# A nanobody against a YopX domain protein from Clostridium botulinum

A tryptophan on a β-strand is the landmark of this site on the YopX domain-containing protein of Clostridium botulinum. The surrounding surface includes isoleucines, an aromatic loop and a lysine-rich loop.

Target sequence: MRKIKFRAWDKIDEKIREVTLIDFEYKKVKLLNDYTDESYLRNFEEVILLEYTGLKDVNNKEFYEGDILHIEIKDKKIKNKIIASSNEVVEHKGYKFGVVWGGHRDFIGLDGFYNTTFKVIGNVYEDSKLLQEG

Starting nanobody: QVQLVETGGGLVQPGGSLRLSCTASGFTREPLLTTWYRQAPGKQRELVAVILNFSSETNYTDSVRGRFTISRDNTKNMVYLQMNSLKPEDTAVYYCNVDGNDSWGQGTQVTVSS

Structures and outcomes here are all computed, with each mutation judged by its predicted interface and nothing measured. Numbering is sequential along each chain rather than by an antibody scheme. Each mutant is built on, and compared with, the running best, initially the starting nanobody.

## Mutant 1

We begin with tyrosine in place of Phe54, a CDR2 residue lying against the target's Trp101 and Ile108. The modelled interface deteriorates, and no reliable pose emerges. The added hydroxyl may be unwelcome on this nonpolar patch.

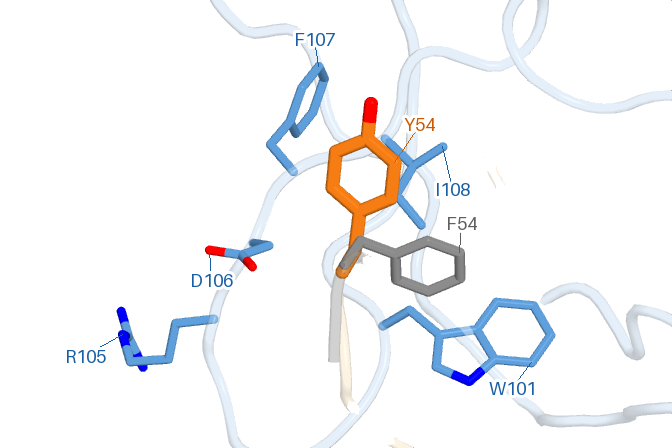
Tyrosine replaces Phe54 near the target's Trp101 and Ile108, with the old side chain gray, the new one orange and target residues blue. The close-ups each come from a single predicted structure, whose polar contacts are dashed; the description keeps to bonds found in a majority of the models.

## Mutant 2

Histidine goes in place of Arg29 in CDR1, which touches the target's Tyr114 and hydrogen-bonds to it and to the Asp111 backbone. The modelled interface is essentially unchanged, and we keep arginine. Histidine makes no consistent contact, so those bonds probably contribute little.

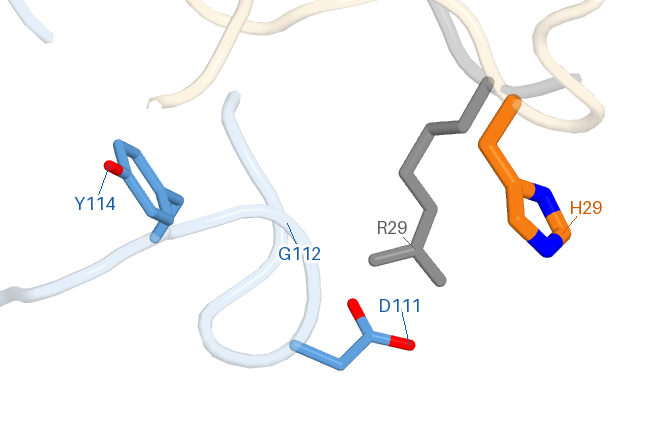
Histidine replaces Arg29 near the target's Asp111 and Tyr114.

## Mutant 3

This mutant has tyrosine in place of Leu33, which rests on the target's Ile73 and Ile83, and glutamine in place of CDR3's Asn101, whose backbone bonds to the target's Lys77. The modelled interface improves, making this the running best. Tyr33 keeps both isoleucines and adds a hydrogen bond to the target's Asn115, while Gln101 preserves the backbone bond. A larger ring with a polar tip plausibly helps, though the two mutations cannot be separated.

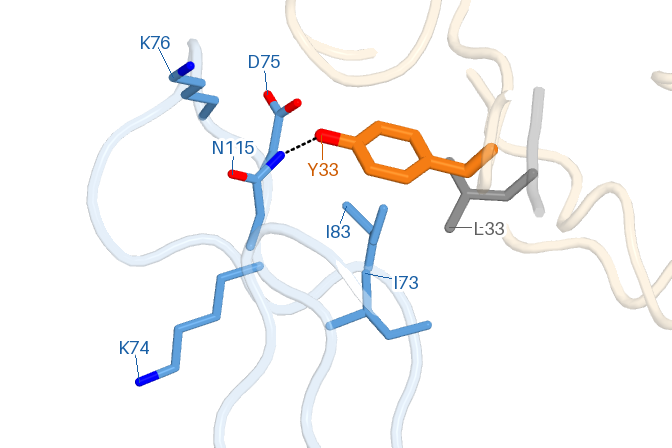
Tyrosine replaces Leu33 beside the target's Ile73, Ile83 and Asn115.

## Mutant 4

Next comes glutamine in place of Asp99, a CDR3 residue that only grazes the target's Lys76, Tyr114 and Asn115. The modelled interface deteriorates. Gln99 settles against Tyr114, but the nanobody's Asp102 trades its salt bridge to the target's Lys77 for a backbone hydrogen bond. Losing a negative charge near these lysines may be the cost.

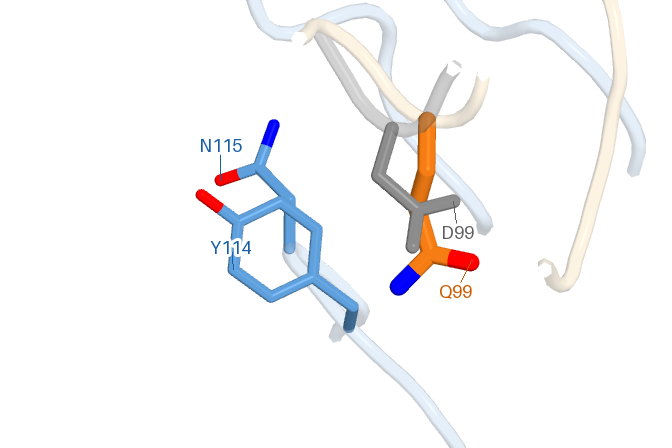
Glutamine replaces Asp99 near the target's Tyr114 and Asn115.

## Mutant 5

Isoleucine goes in place of Leu52, which contacts the target's Ala84 and Trp101 from CDR2. Here the modelled interface deteriorates. Ile52 keeps Ala84 but loses the tryptophan, suggesting that branching close to the backbone gives the wrong shape to reach it.

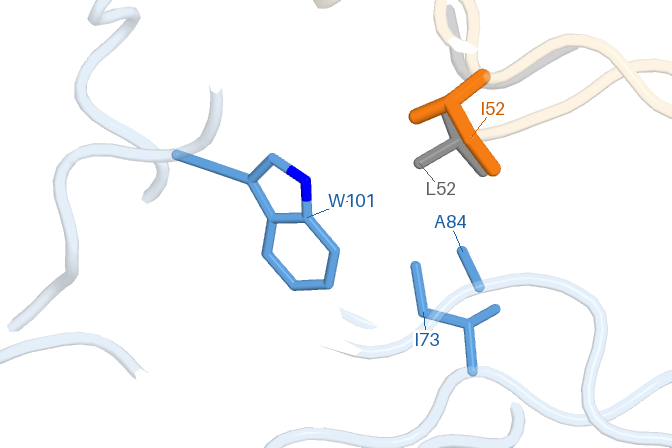
Isoleucine replaces Leu52 near the target's Ala84 and Trp101.

## Mutant 6

We put serine in place of Tyr33, which meets the target's Ile73, Ile83 and Asn115, and glutamine in place of Gly100, which skims its Lys76 and Lys77. The modelled interface deteriorates. Gln100 hydrogen-bonds to the target's Lys74 and Lys76 backbones and Ser33 to its Tyr114, but serine leaves both isoleucines. The new polar contacts apparently cannot repay the lost packing.

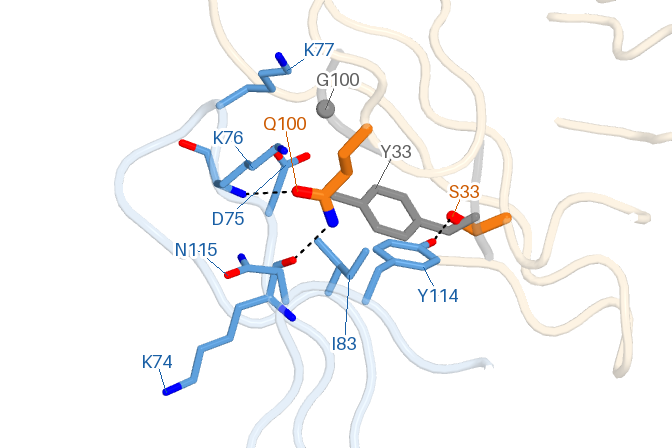
Serine replaces Tyr33 and glutamine replaces Gly100 near the target's Lys74, Lys76, Ile83 and Tyr114.

## Mutant 7

Glycine goes in place of CDR3's Asp102, which forms a salt bridge with the target's Lys77. The modelled interface improves, and the mutation joins the running best. Gly102 bonds to Lys77 through its backbone, as Gln101 did before, and the nanobody's Asn97 regains contact with that lysine. Glycine may let the loop settle more comfortably, while an exposed salt bridge is often worth little.

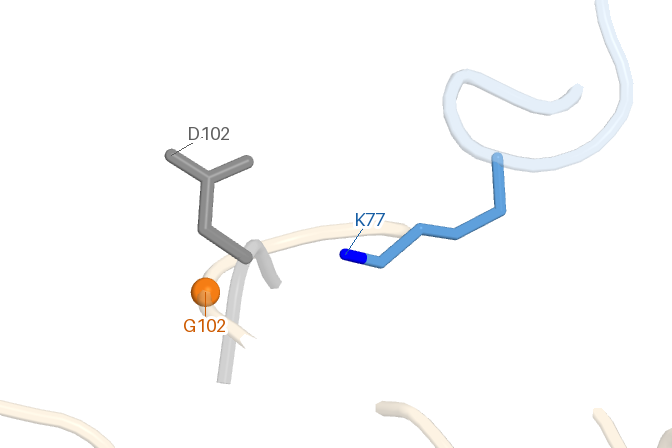
Glycine replaces Asp102 beside the target's Lys77.

## Mutant 8

Here we have glycine in place of Leu52, the neighbor of the target's Ala84 and Trp101, and glutamate in place of Gly100, at the fringe of its lysine-rich loop. The modelled interface deteriorates sharply. No dependable pose remains; stripping away the leucine is a likely cause, though glutamate may contribute.

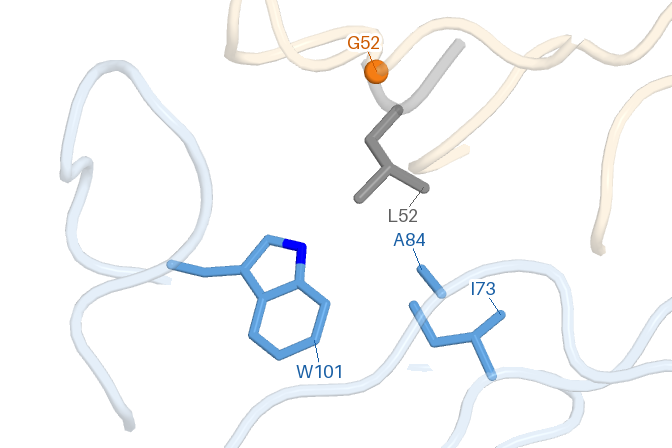
Glycine replaces Leu52 near the target's Ile73, Ala84 and Trp101.

## Mutant 9

Phenylalanine goes in place of Leu32, which touches the target's Ile73, Phe113 and Tyr114, and isoleucine in place of Asp99, which now touches Tyr114 and bonds through its backbone to the target's Asn115. The modelled interface deteriorates badly. Without a credible pose, this mutant alone cannot tell us which mutation is responsible.

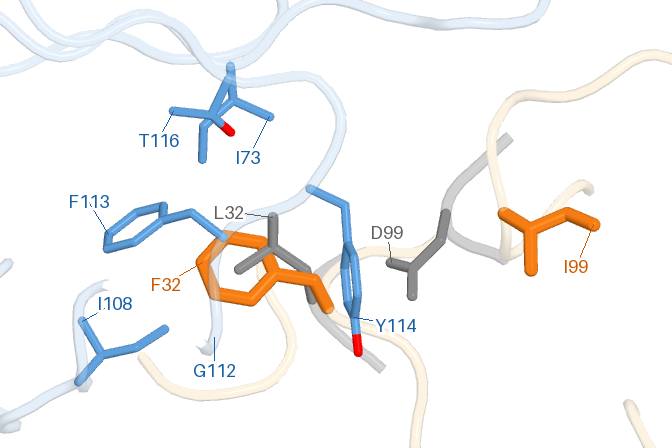
Phe32 and Ile99 are laid onto the earlier design's pose, near the target's Ile73, Phe113 and Tyr114.

## Mutant 10

We try arginine in place of CDR2's Ser55, which brushes the target's Trp101, His104 and Asp106. A large deterioration of the modelled interface follows. Yet Arg55 contacts those same residues, hydrogen-bonding to His104 and forming a salt bridge with Asp106. These attractive contacts do not explain the result.

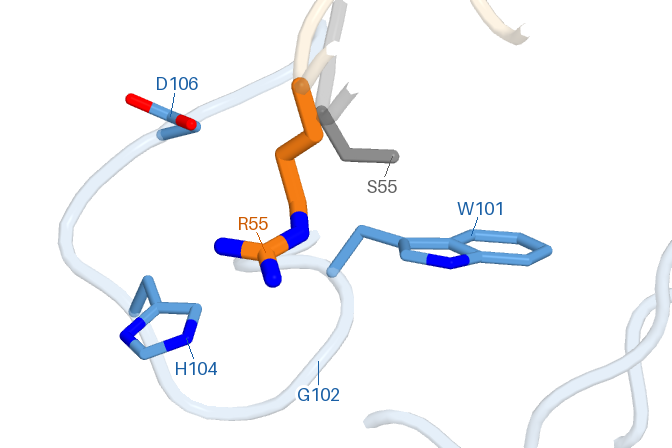
Arginine replaces Ser55 beside the target's Trp101, His104 and Asp106.

## Mutant 11

Tyrosine again goes in place of Phe54, which now touches the target's Ile73 as well as Trp101 and Ile108. The modelled interface deteriorates. Tyr54 retains only Ile108, as though accommodating the hydroxyl shifts the ring out of position.

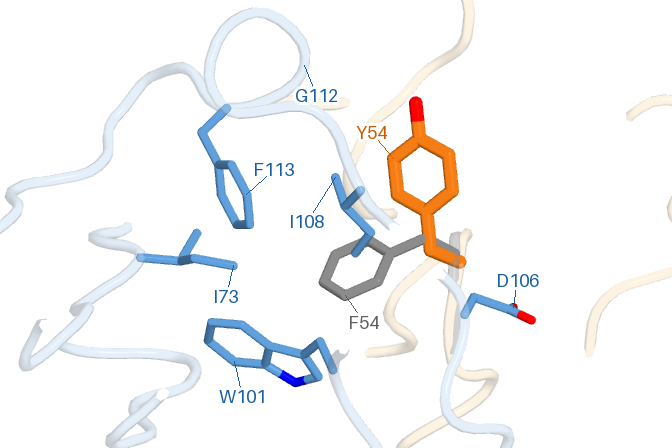
Tyrosine replaces Phe54 near the target's Ile73, Trp101 and Ile108.

## Mutant 12

This mutant puts phenylalanine in place of both Leu32, lying against the target's Ile73, Phe113 and Tyr114, and Asn97, lying against its Lys77. The modelled interface improves, and both enter the running best. Phe32 keeps leucine's partners and adds the target's Ile108 and Gly112, while Phe97 stays against Lys77. Tyr33 now touches the target's Tyr114 and bonds to its Lys76 backbone. Fuller nonpolar packing probably helps, although the credit is shared. In hindsight, Ile99 looks the likelier problem in mutant 9.

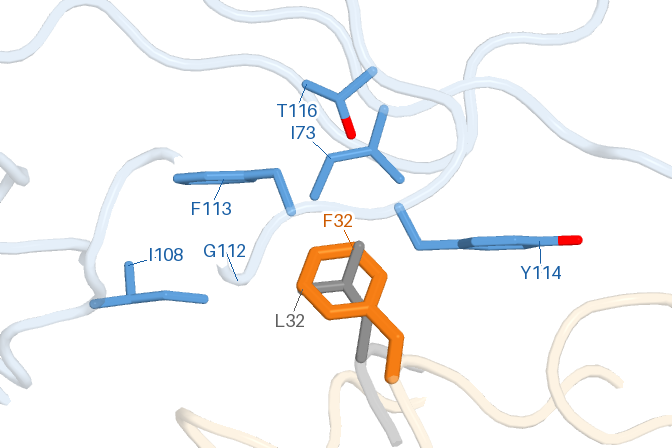
Phenylalanine replaces Leu32 among the target's Ile73, Ile108, Phe113 and Tyr114.

## Mutant 13

We combine tyrosine in place of Phe54, which rests on the target's Trp101 and Ile108, with asparagine in place of Ser55, just within reach of its His104. The modelled interface deteriorates steeply. Tyr54 keeps both partners and hydrogen-bonds to Trp101, and the Asn55 backbone bonds to His104. However, Tyr33 and Asp99 shift from the target's Tyr114 toward its Asn115, so enlarging CDR2 may disturb the wider fit.

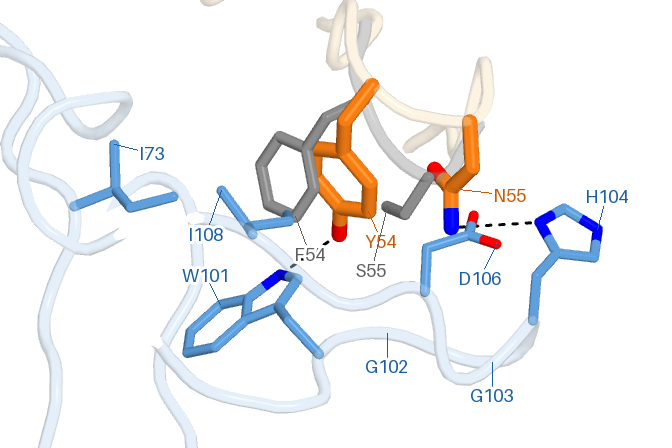
Tyrosine replaces Phe54 and asparagine replaces Ser55 near the target's Trp101, His104 and Ile108.

## Mutant 14

Valine goes in place of Leu52, now contacting the target's Ile73 and Trp101, and tyrosine in place of Ser103, which grazes its Lys77. The modelled interface deteriorates greatly. Tyr103 remains peripheral, while Val52 loses Trp101 and only skims Ile73. As with isoleucine, poor reach is the likely trouble, though valine is not tested alone.

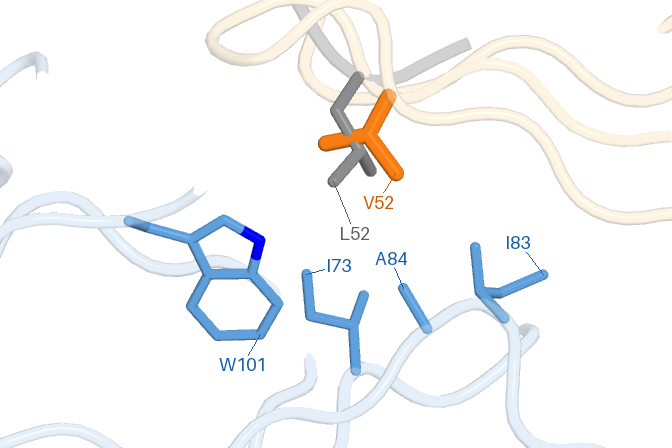
Valine replaces Leu52 near the target's Ile73, Ala84 and Trp101.

## Mutant 15

Next we put glycine in place of Tyr33, which spans the target's Ile73, Lys76, Ile83 and Tyr114, and threonine in place of CDR2's Glu57, a hydrogen-bond partner of its Trp101. The modelled interface deteriorates severely, leaving no reliable pose. Losing either the ring or the bond could account for that.

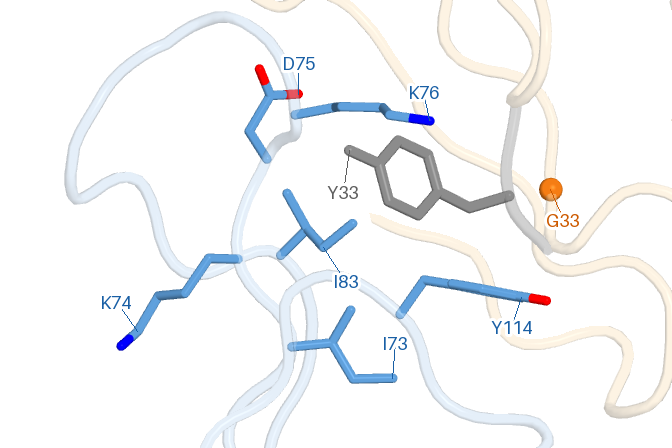
Glycine replaces Tyr33 near the target's Ile73, Lys76, Ile83 and Tyr114.

## Mutant 16

Lysine goes in place of Tyr33, which covers the target's Ile73 and Ile83, and tryptophan in place of Phe54, which meets its Trp101 and Ile108. Together they make the modelled interface deteriorate sharply, and the pose becomes uncertain. A positive charge seems ill suited to isoleucines beside a lysine-rich loop, and tryptophan may be too bulky.

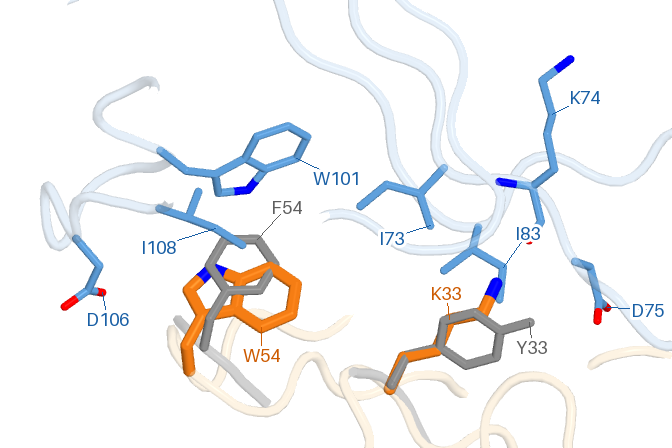
Lys33 and Trp54 are laid onto the earlier design's pose, near the target's Ile73, Ile83, Trp101 and Ile108.

## Mutant 17

We try valine in place of Phe32, nestled among the target's Ile73, Ile108, Gly112, Phe113 and Tyr114, with serine in place of Gly100, which brushes its Lys76 and Lys77. The modelled interface deteriorates. Val32 keeps only Phe113 and Tyr114, while Ser100 hydrogen-bonds to the target's Asp75 and Lys76 backbone. Again, new polar contacts seem not to offset lost packing.

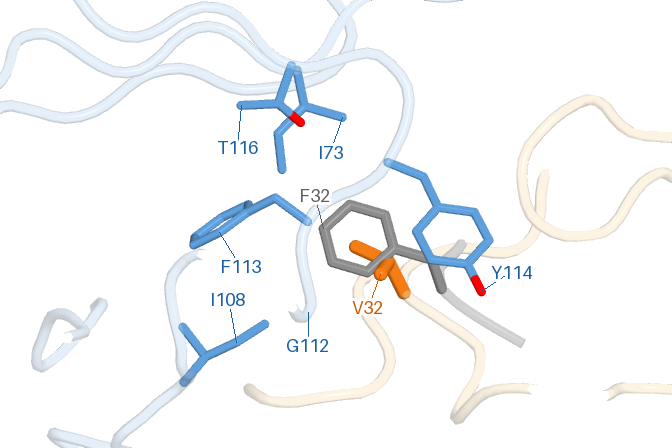
Valine replaces Phe32 near the target's Ile73, Ile108, Phe113 and Tyr114.

## Mutant 18

Methionine goes in place of Asp99, which touches the target's Tyr114 and bonds to it through the backbone. The modelled interface deteriorates drastically, with no trustworthy pose. Glutamine, isoleucine and methionine all remove a short acidic side chain, which may shape CDR3 or complement nearby target lysines.

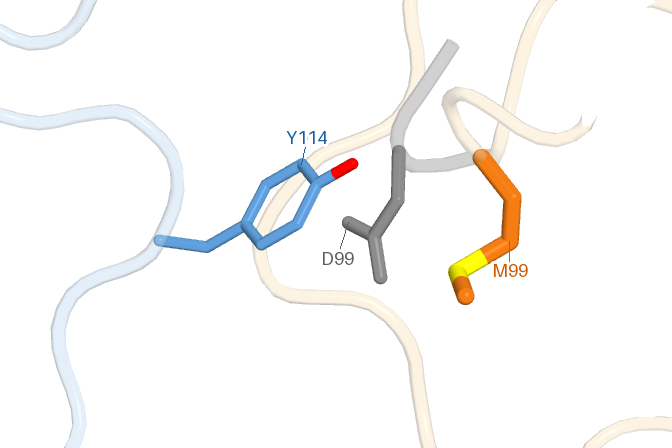
Met99, replacing aspartate, is laid onto the earlier design's pose beside the target's Tyr114.

## What this target wants

The overall best is mutant 12, carrying Phe32, Tyr33, Phe97, Gln101 and Gly102. Its modelled interface is far better than the starting one, though the prediction is only moderately confident.

Final nanobody: QVQLVETGGGLVQPGGSLRLSCTASGFTREPFYTTWYRQAPGKQRELVAVILNFSSETNYTDSVRGRFTISRDNTKNMVYLQMNSLKPEDTAVYYCFVDGQGSWGQGTQVTVSS

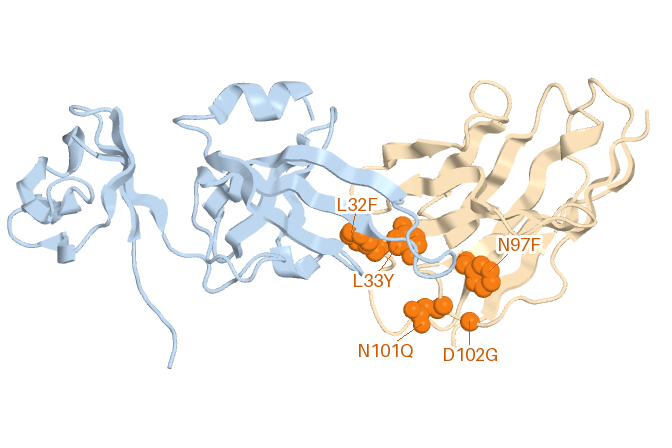
The final complex shows the target in pale blue, the nanobody in pale orange and the mutated side chains as orange spheres.

The predictions favor close nonpolar packing. In CDR1, that means phenylalanine at 32 against the target's Ile73, Ile108 and Phe113, and tyrosine at 33 across its isoleucines and Tyr114. In CDR2, they favor leucine at 52 and phenylalanine at 54 against the target's Trp101, with small serine at 55. Glu57 also bonds to that tryptophan but is never varied alone.

Around the target's Lys77, the favored CDR3 has Phe97, Asp99, Gly100 and Gly102, supported by the untested framework residues Tyr37 and Trp104. The nanobody's Arg29 appears replaceable.

The models argue against smaller residues at 32 and 33, β-branching at 52, larger residues at 54 and 55, and replacing Asp99. Extra hydrogen bonds and salt bridges do not by themselves predict a better interface here, especially when packing is given up to make them.